# Shaping a nanobody against UPF0102 protein E4H42_03400

Our target is UPF0102 protein E4H42_03400, from Chromatiales. The site we are looking at is a stretch of strand, together with neighbouring helices and a loop, and it mixes hydrophobic side chains with arginines.

Here is the target: MEYRRTGLVGQRAEQFAFGYLQKHGLRPIARNFHRRGGEIDLIMLDGECLTFIEVRYRASTAFGSASQTVDFHKQRKIIRTAALFVAQSRRYATHTMRFDIVAIEGSEELNVEWIKDAFRPNNSTL

And here is the starting binder, a nanobody: QVQLVESGGGLVQPGRSLRLSCAASGYDTSNLLMAWYRQAPGKQRELVASILGTDYTNYADSVKGRFTISRDNGKNTVYLQMNSLKPEDTAVYYCNVGYLDYWGQGTQVTVSS

Backbone model:
Amino acid sequence: MEYRRTGLVGQRAEQFAFGYLQKHGLRPIARNFHRRGGEIDLIMLDGECLTFIEVRYRASTAFGSASQTVDFHKQRKIIRTAALFVAQSRRYATHTMRFDIVAIEGSEELNVEWIKDAFRPNNSTL
Amino acid sequence: QVQLVESGGGLVQPGRSLRLSCAASGYDTSNLLMAWYRQAPGKQRELVASILGTDYTNYADSVKGRFTISRDNGKNTVYLQMNSLKPEDTAVYYCNVGYLDYWGQGTQVTVSS
Repeated sequence: MEYRRTGLVGQRAEQFAFGYLQKHGLRPIARNFHRRGGEIDLIMLDGECLTFIEVRYRASTAFGSASQTVDFHKQRKIIRTAALFVAQSRRYATHTMRFDIVAIEGSEELNVEWIKDAFRPNNSTL
Repeated sequence: QVQLVESGGGLVQPGRSLRLSCAASGYDTSNLLMAWYRQAPGKQRELVASILGTDYTNYADSVKGRFTISRDNGKNTVYLQMNSLKPEDTAVYYCNVGYLDYWGQGTQVTVSS
């Protein structure tokens, strides 16, 4: 079963994830960065690392073995959108890139699982 | 062609206020981090304030409580309200879109008795 953030619940989860990541020292660059066919929820710097963050929300605790995974098609969209982000600015051309997942769980009390380096581009296109 | 145009600078007495504006054109900056920097003569450029969206703000310690950064969603414009100005606030103030590494030409703020 896959969870998808939408609407007001998704906005609350993104705000919570953003605050959490800022407390851990990440510096904001952009949010809801959109290009044709793809969107990245949060873009932040973790030191010199350019971090592209997918925020996931679940109301219950039903987990699979890889718990907060992002399917292959979504990963491809995120990776291609990140490449467009970098291509539009020379400032980040030499930064190390990382793709993280922040899983938000619960309803009245939200819990956070931050999965650093959750997926990487393969040898196909960037 | 991104253009950033700062305005609102001037000469003021200590304790007075100014409001700077940064109007962006040629690119929708609403989802990008925007910032104000300043540079006094003989000094390095320093961050003054930054904003992402309308509600995520950061300030240099030297201006906390006196300056407020804000954004108008409909005008692609970022503001810096500068209250209780001091002579050490004298500088050229620059608007910046960090993602694009674009800078305005700057607006002079001079605080003197």

Numbering runs sequentially along each chain and follows no antibody scheme. Every structure here is predicted, and every change in binding comes from a computational model's assessment of those structures, with nothing measured.

At the start, the binder's N31 and L33, in CDR1, pair their backbones with the target strand at R31 and I29. In CDR2, L52 and Y56 lie against target F18, while CDR3 meets the region from target F85 to Y92. Each trial edits the best design so far, which we call the incumbent.

## Trial 1: Y56R

We begin in CDR2, where Y56R replaces a tyrosine resting against target F18. Predicted binding is much weaker, and the model cannot place the variant with confidence. A flexible, charged arginine is probably a poor substitute for a ring beside that phenylalanine. We keep the starting design.

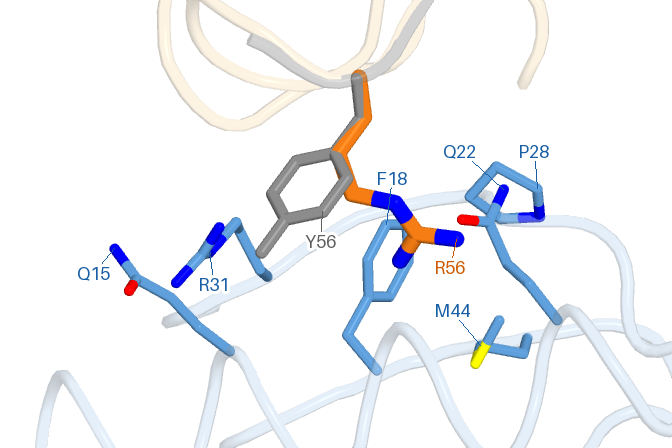
Y56R laid onto the incumbent's pose, with the old side chain in gray, the new one in orange, and target residues including F18, Q22 and P28 in blue. Throughout, dashed lines are the polar contacts of just the one model drawn; the text counts only contacts that most of the models share.

## Trial 2: Y99N

Over in CDR3, Y99N shortens a tyrosine that touches target F33, F85, S89 and Y92 and hydrogen-bonds with F85, Q88 and S89. This variant is expected to be a far weaker binder. No reliable pose emerges, which suggests that the starting design leans heavily on the tyrosine's contacts. Y99 stays.

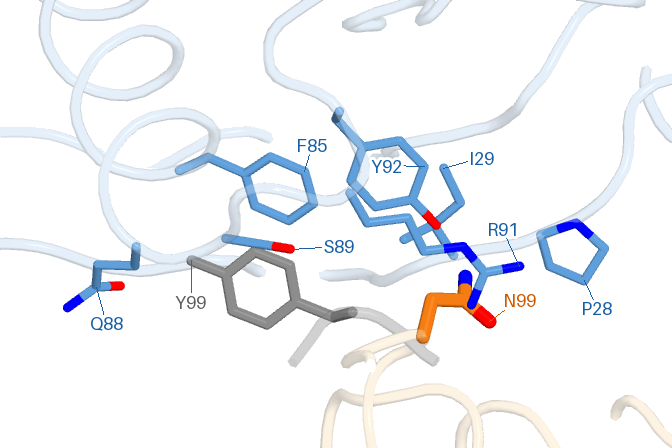
Y99N laid onto the incumbent's pose, near target F85, Q88, S89 and Y92.

## Trial 3: G98D

Next door, G98D adds a side chain where glycine offers only a backbone hydrogen bond to target R91. Predicted binding becomes much stronger. The aspartate forms a salt bridge with target R91, hydrogen-bonds to Y92 and nestles against both. Pairing a carboxylate with this positive, polar spot apparently outweighs what the binder's Y99 gives up: its hydrogen bond to target Q88 and its contact with Y92. We carry D98 forward.

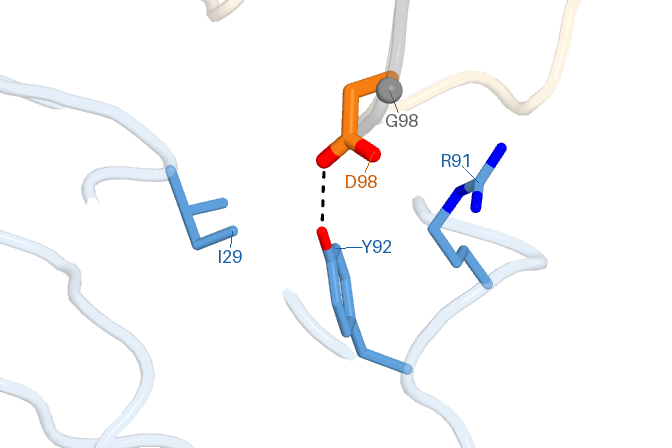
G98D beside target I29, R91 and Y92.

## Trial 4: D98Q

D98Q exchanges that aspartate, with its links to target R91 and Y92, for a longer, neutral amide. The result is a large drop in predicted binding. Glutamine makes just a backbone hydrogen bond to R91, as glycine did, although the binder's Y99 regains its bond to target Q88. Polarity alone seems insufficient here, and D98 remains.

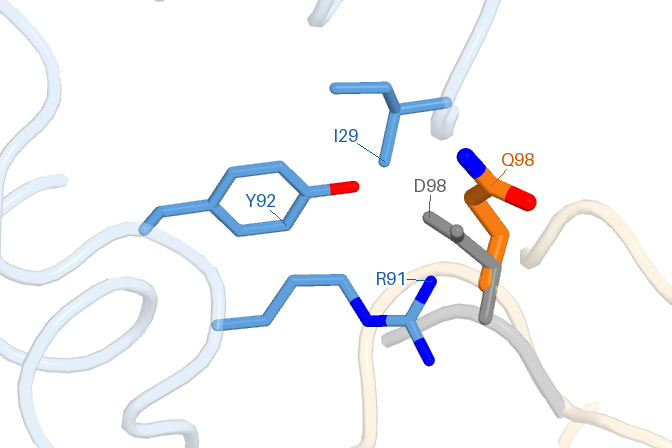
D98Q with target I29, R91 and Y92.

## Trial 5: D98P

With D98P, proline takes the place of the same partner of target R91 and Y92. We get a far weaker predicted binder, with no dependable pose. Proline has no charge, lacks a backbone NH and restricts the loop's shape, and any of these could contribute. The incumbent stands.

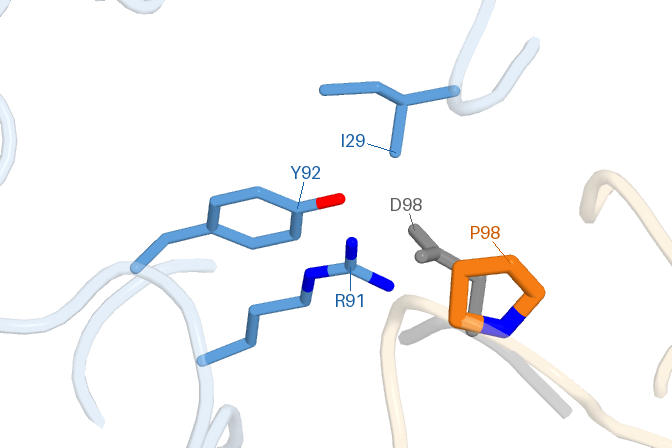
D98P near target I29, R91 and Y92.

## Trial 6: Y99N

Now Y99N is made with D98 present. Here the tyrosine lies against target F33, F85, Q88 and S89 and hydrogen-bonds to the backbone of F85. Predicted binding is about the same.

The asparagine touches target F85 and Y92, hydrogen-bonds to S89, and pairs its backbone with R90 and R91. CDR1 also picks up contacts with target N32 and Q88. Why is this so different from trial 2? Plausibly D98 anchors the loop well enough for it to settle another way. We keep Y99, but notice how an edit's cost depends on its neighbours.

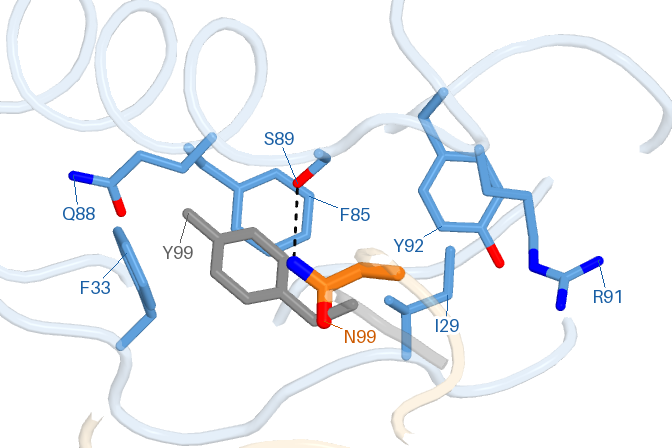
Y99N among target F85, S89, R91 and Y92.

## Trial 7: L52W

Back in CDR2, L52W enlarges a leucine seated on target F18 and the strand from P28 to R31. Predicted binding falls sharply, and the model finds no convincing arrangement. Tryptophan's fused rings may simply be too bulky for this patch, and the edit is dropped.

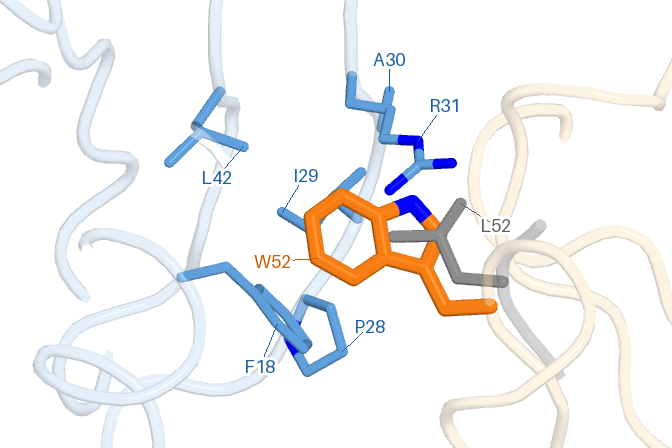
L52W beside target F18, P28, I29, A30 and R31.

## Trial 8: L52F

L52F puts phenylalanine in place of that leucine, between target F18 and the strand. This one is expected to be a stronger binder. The ring touches the same target residues, so it probably fills the space more fully without tryptophan's bulk. Elsewhere, the binder's N31 gains a hydrogen bond to target R31, its L32 meets target A30, and its Y99 bonds to target Q88 again. F52 joins D98 in the incumbent.

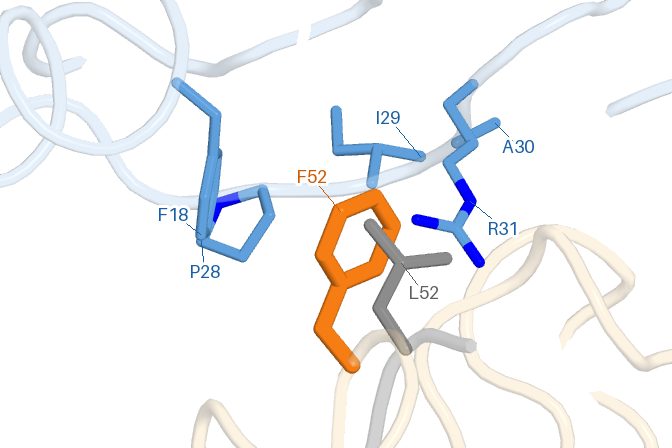
L52F with target F18 and the strand from P28 to R31.

## Trial 9: L32V, Y56F and D98Q

Here L32V, Y56F and D98Q arrive together. Beforehand, L32 touches target A30, Y56 lies on target F18, Q22 and P28, and D98 engages target R91 and Y92. Predicted binding is much weaker, with no trustworthy pose. D98Q was damaging alone and could account for this, so we cannot judge the other edits. None is kept.

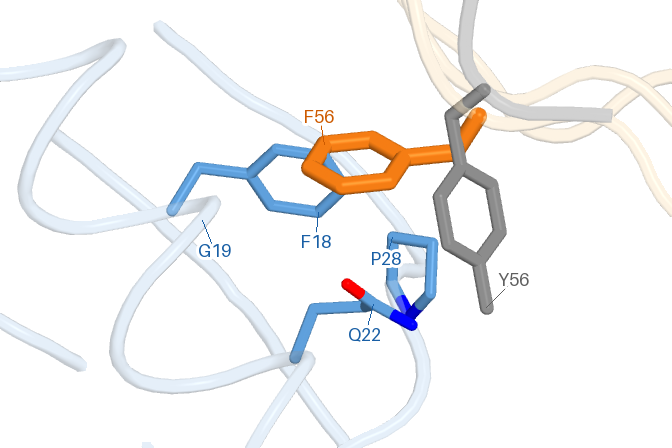
Y56F laid onto the incumbent's pose, near target F18, Q22 and P28.

## Trial 10: Y27I, T54D and D55T

Y27I replaces a CDR1 tyrosine that only grazes target F33, R35 and Q88, while T54D and D55T change CDR2 residues with no lasting hold on the target. Together they make predicted binding stronger.

Yet none of the new residues makes a consistent contact, so their own contacts do not explain the gain. Elsewhere, the binder's N96 now hydrogen-bonds to target R91, D98 rests against target Y92, and Y99 trades its hydrogen bonds with target F85 and Q88 for one with R35. The binder's L32 eases away from target A30. The effect may be indirect, and we carry all three edits forward without crediting any one.

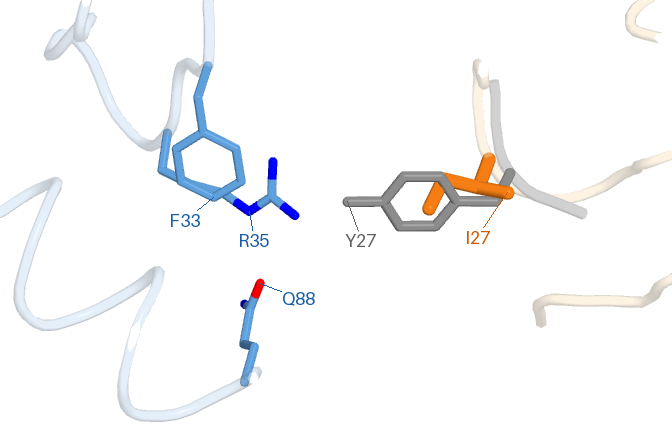
Y27I near target F33, R35 and Q88.

## Trial 11: L32F, L33A and F52Y

Now consider L32F, L33A and F52Y. L32 just brushes target I29 and A30, L33 lies against target I29 and pairs with its backbone, and F52 covers target F18 and the strand. The combination is expected to bind far more weakly.

The new F32 reaches target A30 and F33, and A33 preserves the backbone pairing, but Y52 loses touch with target I29. CDR3 also loses its packing on target Y92 and its bond to R35. A smaller side chain at 33 or an added hydroxyl at 52 might spoil the hydrophobic fit, though we cannot separate them. The incumbent is unchanged.

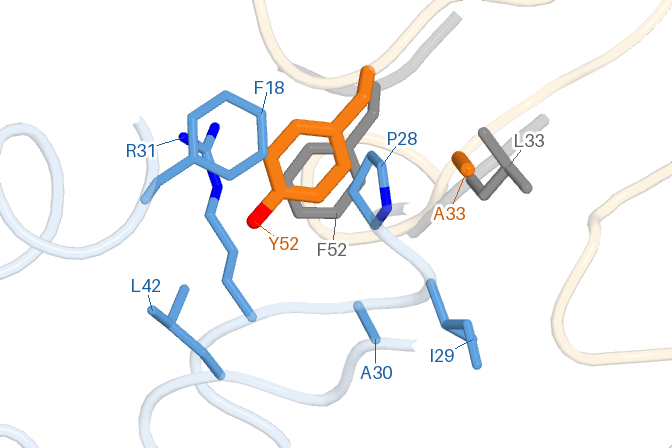
F52Y and L33A with target F18, P28, I29, A30 and R31.

## Trial 12: G53A

G53A adds a methyl group to a CDR2 glycine in glancing contact with target R31. Predicted binding hardly moves. Alanine stays just as peripheral, so there seems to be room for the methyl but little for it to do. We retain glycine.

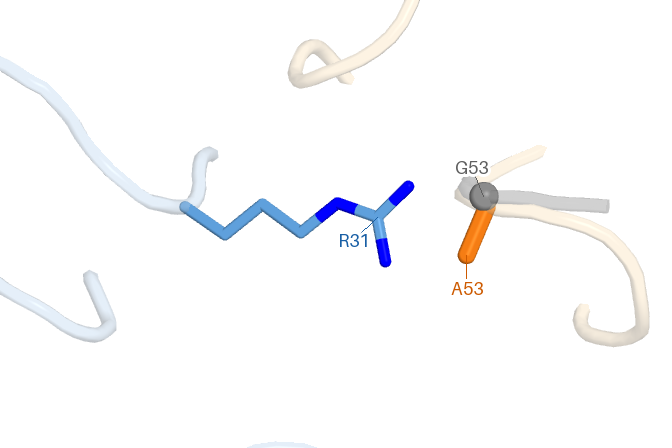
G53A beside target R31.

## Trial 13: F52L, D98G and L100R

F52L and D98G restore starting residues, and L100R comes with them. In the incumbent, F52 sits on target F18 and the strand, D98 holds target R91 and Y92, and L100 touches target Q88. Predicted binding weakens greatly, and the pose is uncertain. Undoing two favourable edits is a likely cause, which leaves the arginine's role unknown. We discard the set.

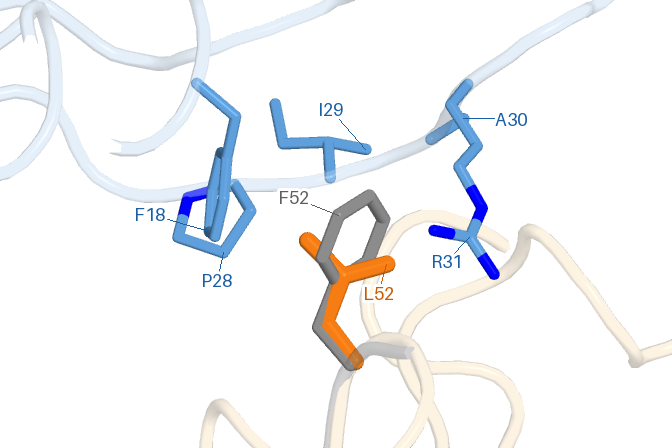
F52L laid onto the incumbent's pose, with target F18 and P28 through R31.

## Trial 14: D98G

What about D98G alone? It removes the side chain that forms a salt bridge with target R91 and a hydrogen bond with Y92. The variant is expected to be a much weaker binder, and it cannot be confidently positioned. Even with the later edits in place, the interface appears to depend on this aspartate, so it stays.

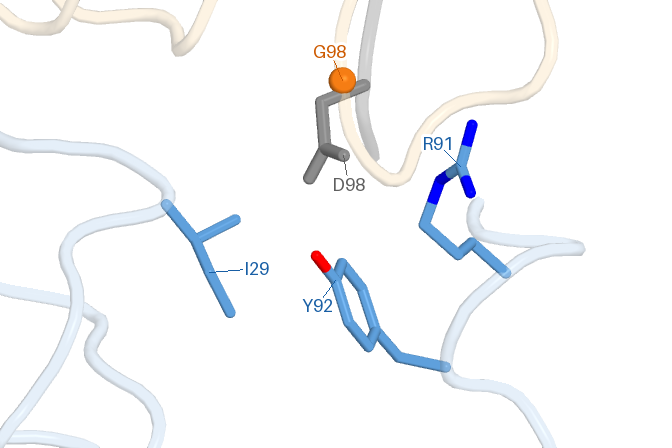
D98G laid onto the incumbent's pose, near target I29, R91 and Y92.

## Trial 15: N31L, F52L and D98T

This trial edits every CDR, through N31L, F52L and D98T. The binder's N31 hydrogen-bonds with target R31, F52 lies on the patch around target F18, and D98 pairs with target R91 and Y92. Predicted binding is far weaker, and the nanobody adopts a different pose. L31 now meets target V86, Y92 and T96, L52 meets target P121, and T98 has no stable partner. Changing several anchors at once probably releases the original arrangement. We keep none of these edits.

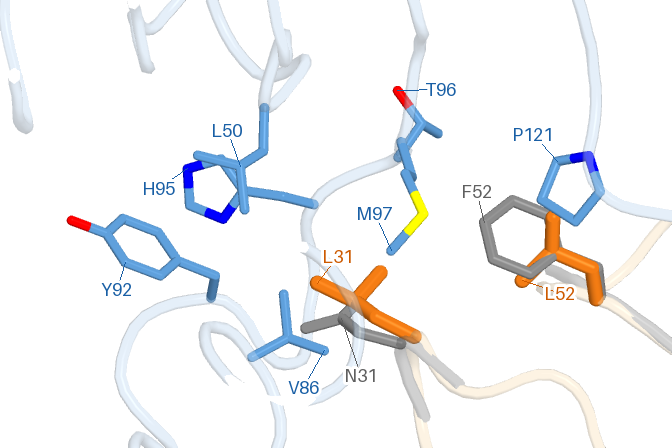
N31L and F52L with the designs overlaid, near target V86, Y92, T96 and P121.

## Trial 16: L32F

L32F now comes by itself, replacing a leucine that skims target I29 and A30. Predicted binding is essentially unchanged. The ring settles against target A30 and F33, and the binder's S30 gains a backbone hydrogen bond to target R31. Meanwhile, its N96 and L100 lose their contacts with target R91 and Q88, so gains and losses may cancel. L32 stays, and suspicion for trial 11 shifts toward L33A, F52Y or the combination.

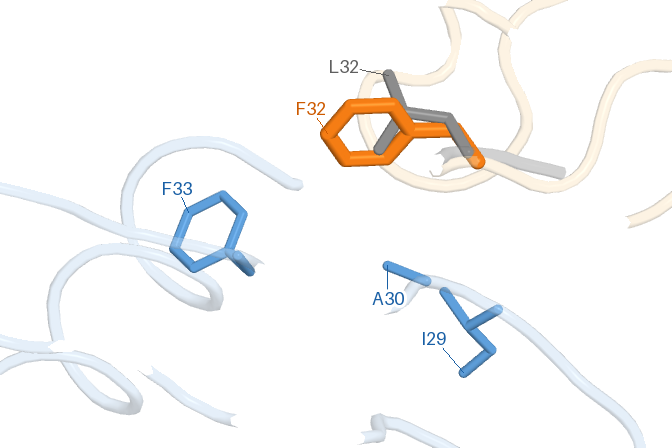
L32F beside target I29, A30 and F33.

## Trial 17: S30A, Y56L and Y99D

Next come S30A, Y56L and Y99D. S30 lightly touches target R31, and Y56 rests on target F18, Q22 and P28. Y99 lies among target F33, F85, S89 and Y92, with hydrogen bonds to R35 and S89. We see a steep loss of predicted binding and no credible pose. Removing aromatic rings from both CDR2 and CDR3 may cost too much packing, though no single edit can be blamed. The incumbent holds.

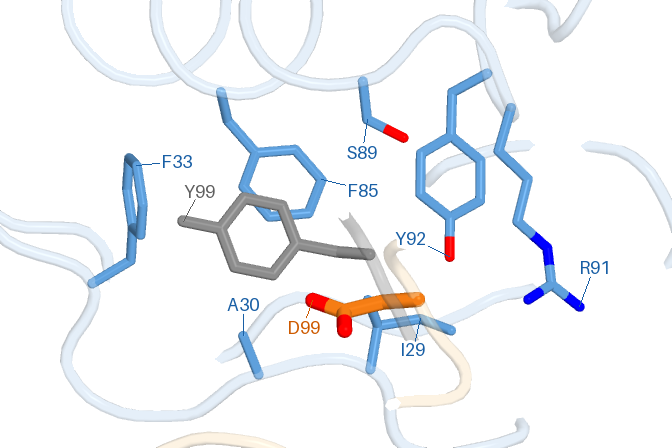
Y99D among target F33, F85, S89 and Y92.

## Trial 18: S30A, D98I and L100Y

Here S30A is combined with D98I and L100Y. S30 sits at the fringe of target R31, D98 bonds with target R91 and Y92, and L100 leans on target Q88. The variant is expected to bind much more weakly, and its placement is unresolved. Isoleucine cannot form the salt bridge, a likely cause given the other substitutions at 98, but its companions may contribute. The edits are set aside.

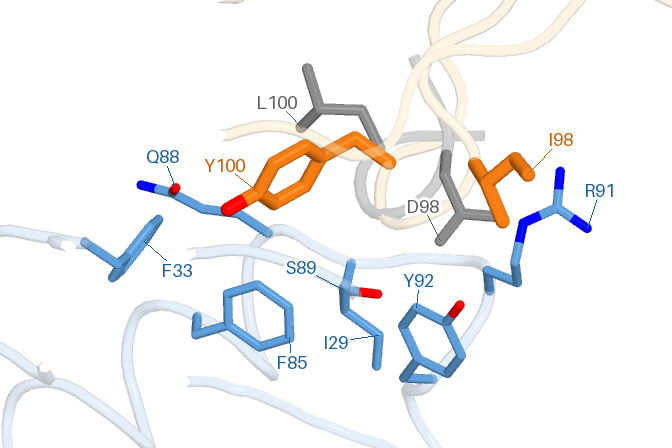
D98I and L100Y laid onto the incumbent's pose, near target Q88, R91 and Y92.

## What this target wants

The best design overall is the one from trial 10, carrying Y27I, L52F, T54D, D55T and G98D. Its predicted binding is far stronger than the starting design's, and its interface is modelled with confidence.

Here is its sequence: QVQLVESGGGLVQPGRSLRLSCAASGIDTSNLLMAWYRQAPGKQRELVASIFGDTYTNYADSVKGRFTISRDNGKNTVYLQMNSLKPEDTAVYYCNVDYLDYWGQGTQVTVSS

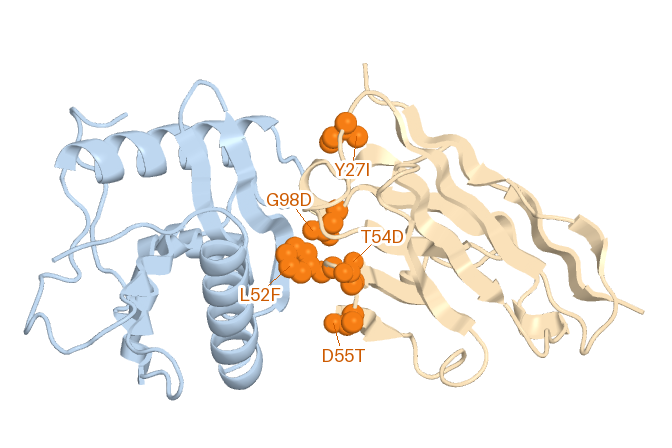
The whole final complex, with the target in pale blue, the binder in pale orange, and side chains that differ from the start as orange spheres.

So what do the predictions favour? Most clearly, they favour aspartate at binder position 98, a short, negative side chain that engages target R91 and Y92. The binder's N96 and D101 add a hydrogen bond and a salt bridge to that same arginine. At binder position 52 they favour phenylalanine over leucine, against target F18 and the strand, with tyrosine alongside at 56.

The binder's N31 and L33 pair with the target strand in both the starting and final models, although neither is tested alone. Tyrosine at 99 suits the target's aromatic cluster of F33, F85 and Y92, with asparagine a comparable option in the trial where D98 supports it. Phenylalanine at 32 and alanine at 53 are tolerated without predicted benefit.

As for what to avoid, the predictions argue against glycine, glutamine or proline at 98, tryptophan at 52 and arginine at 56. They point to a binder that follows the target's strand, sets rings of the right size against target F18, and offers a carboxylate to target R91.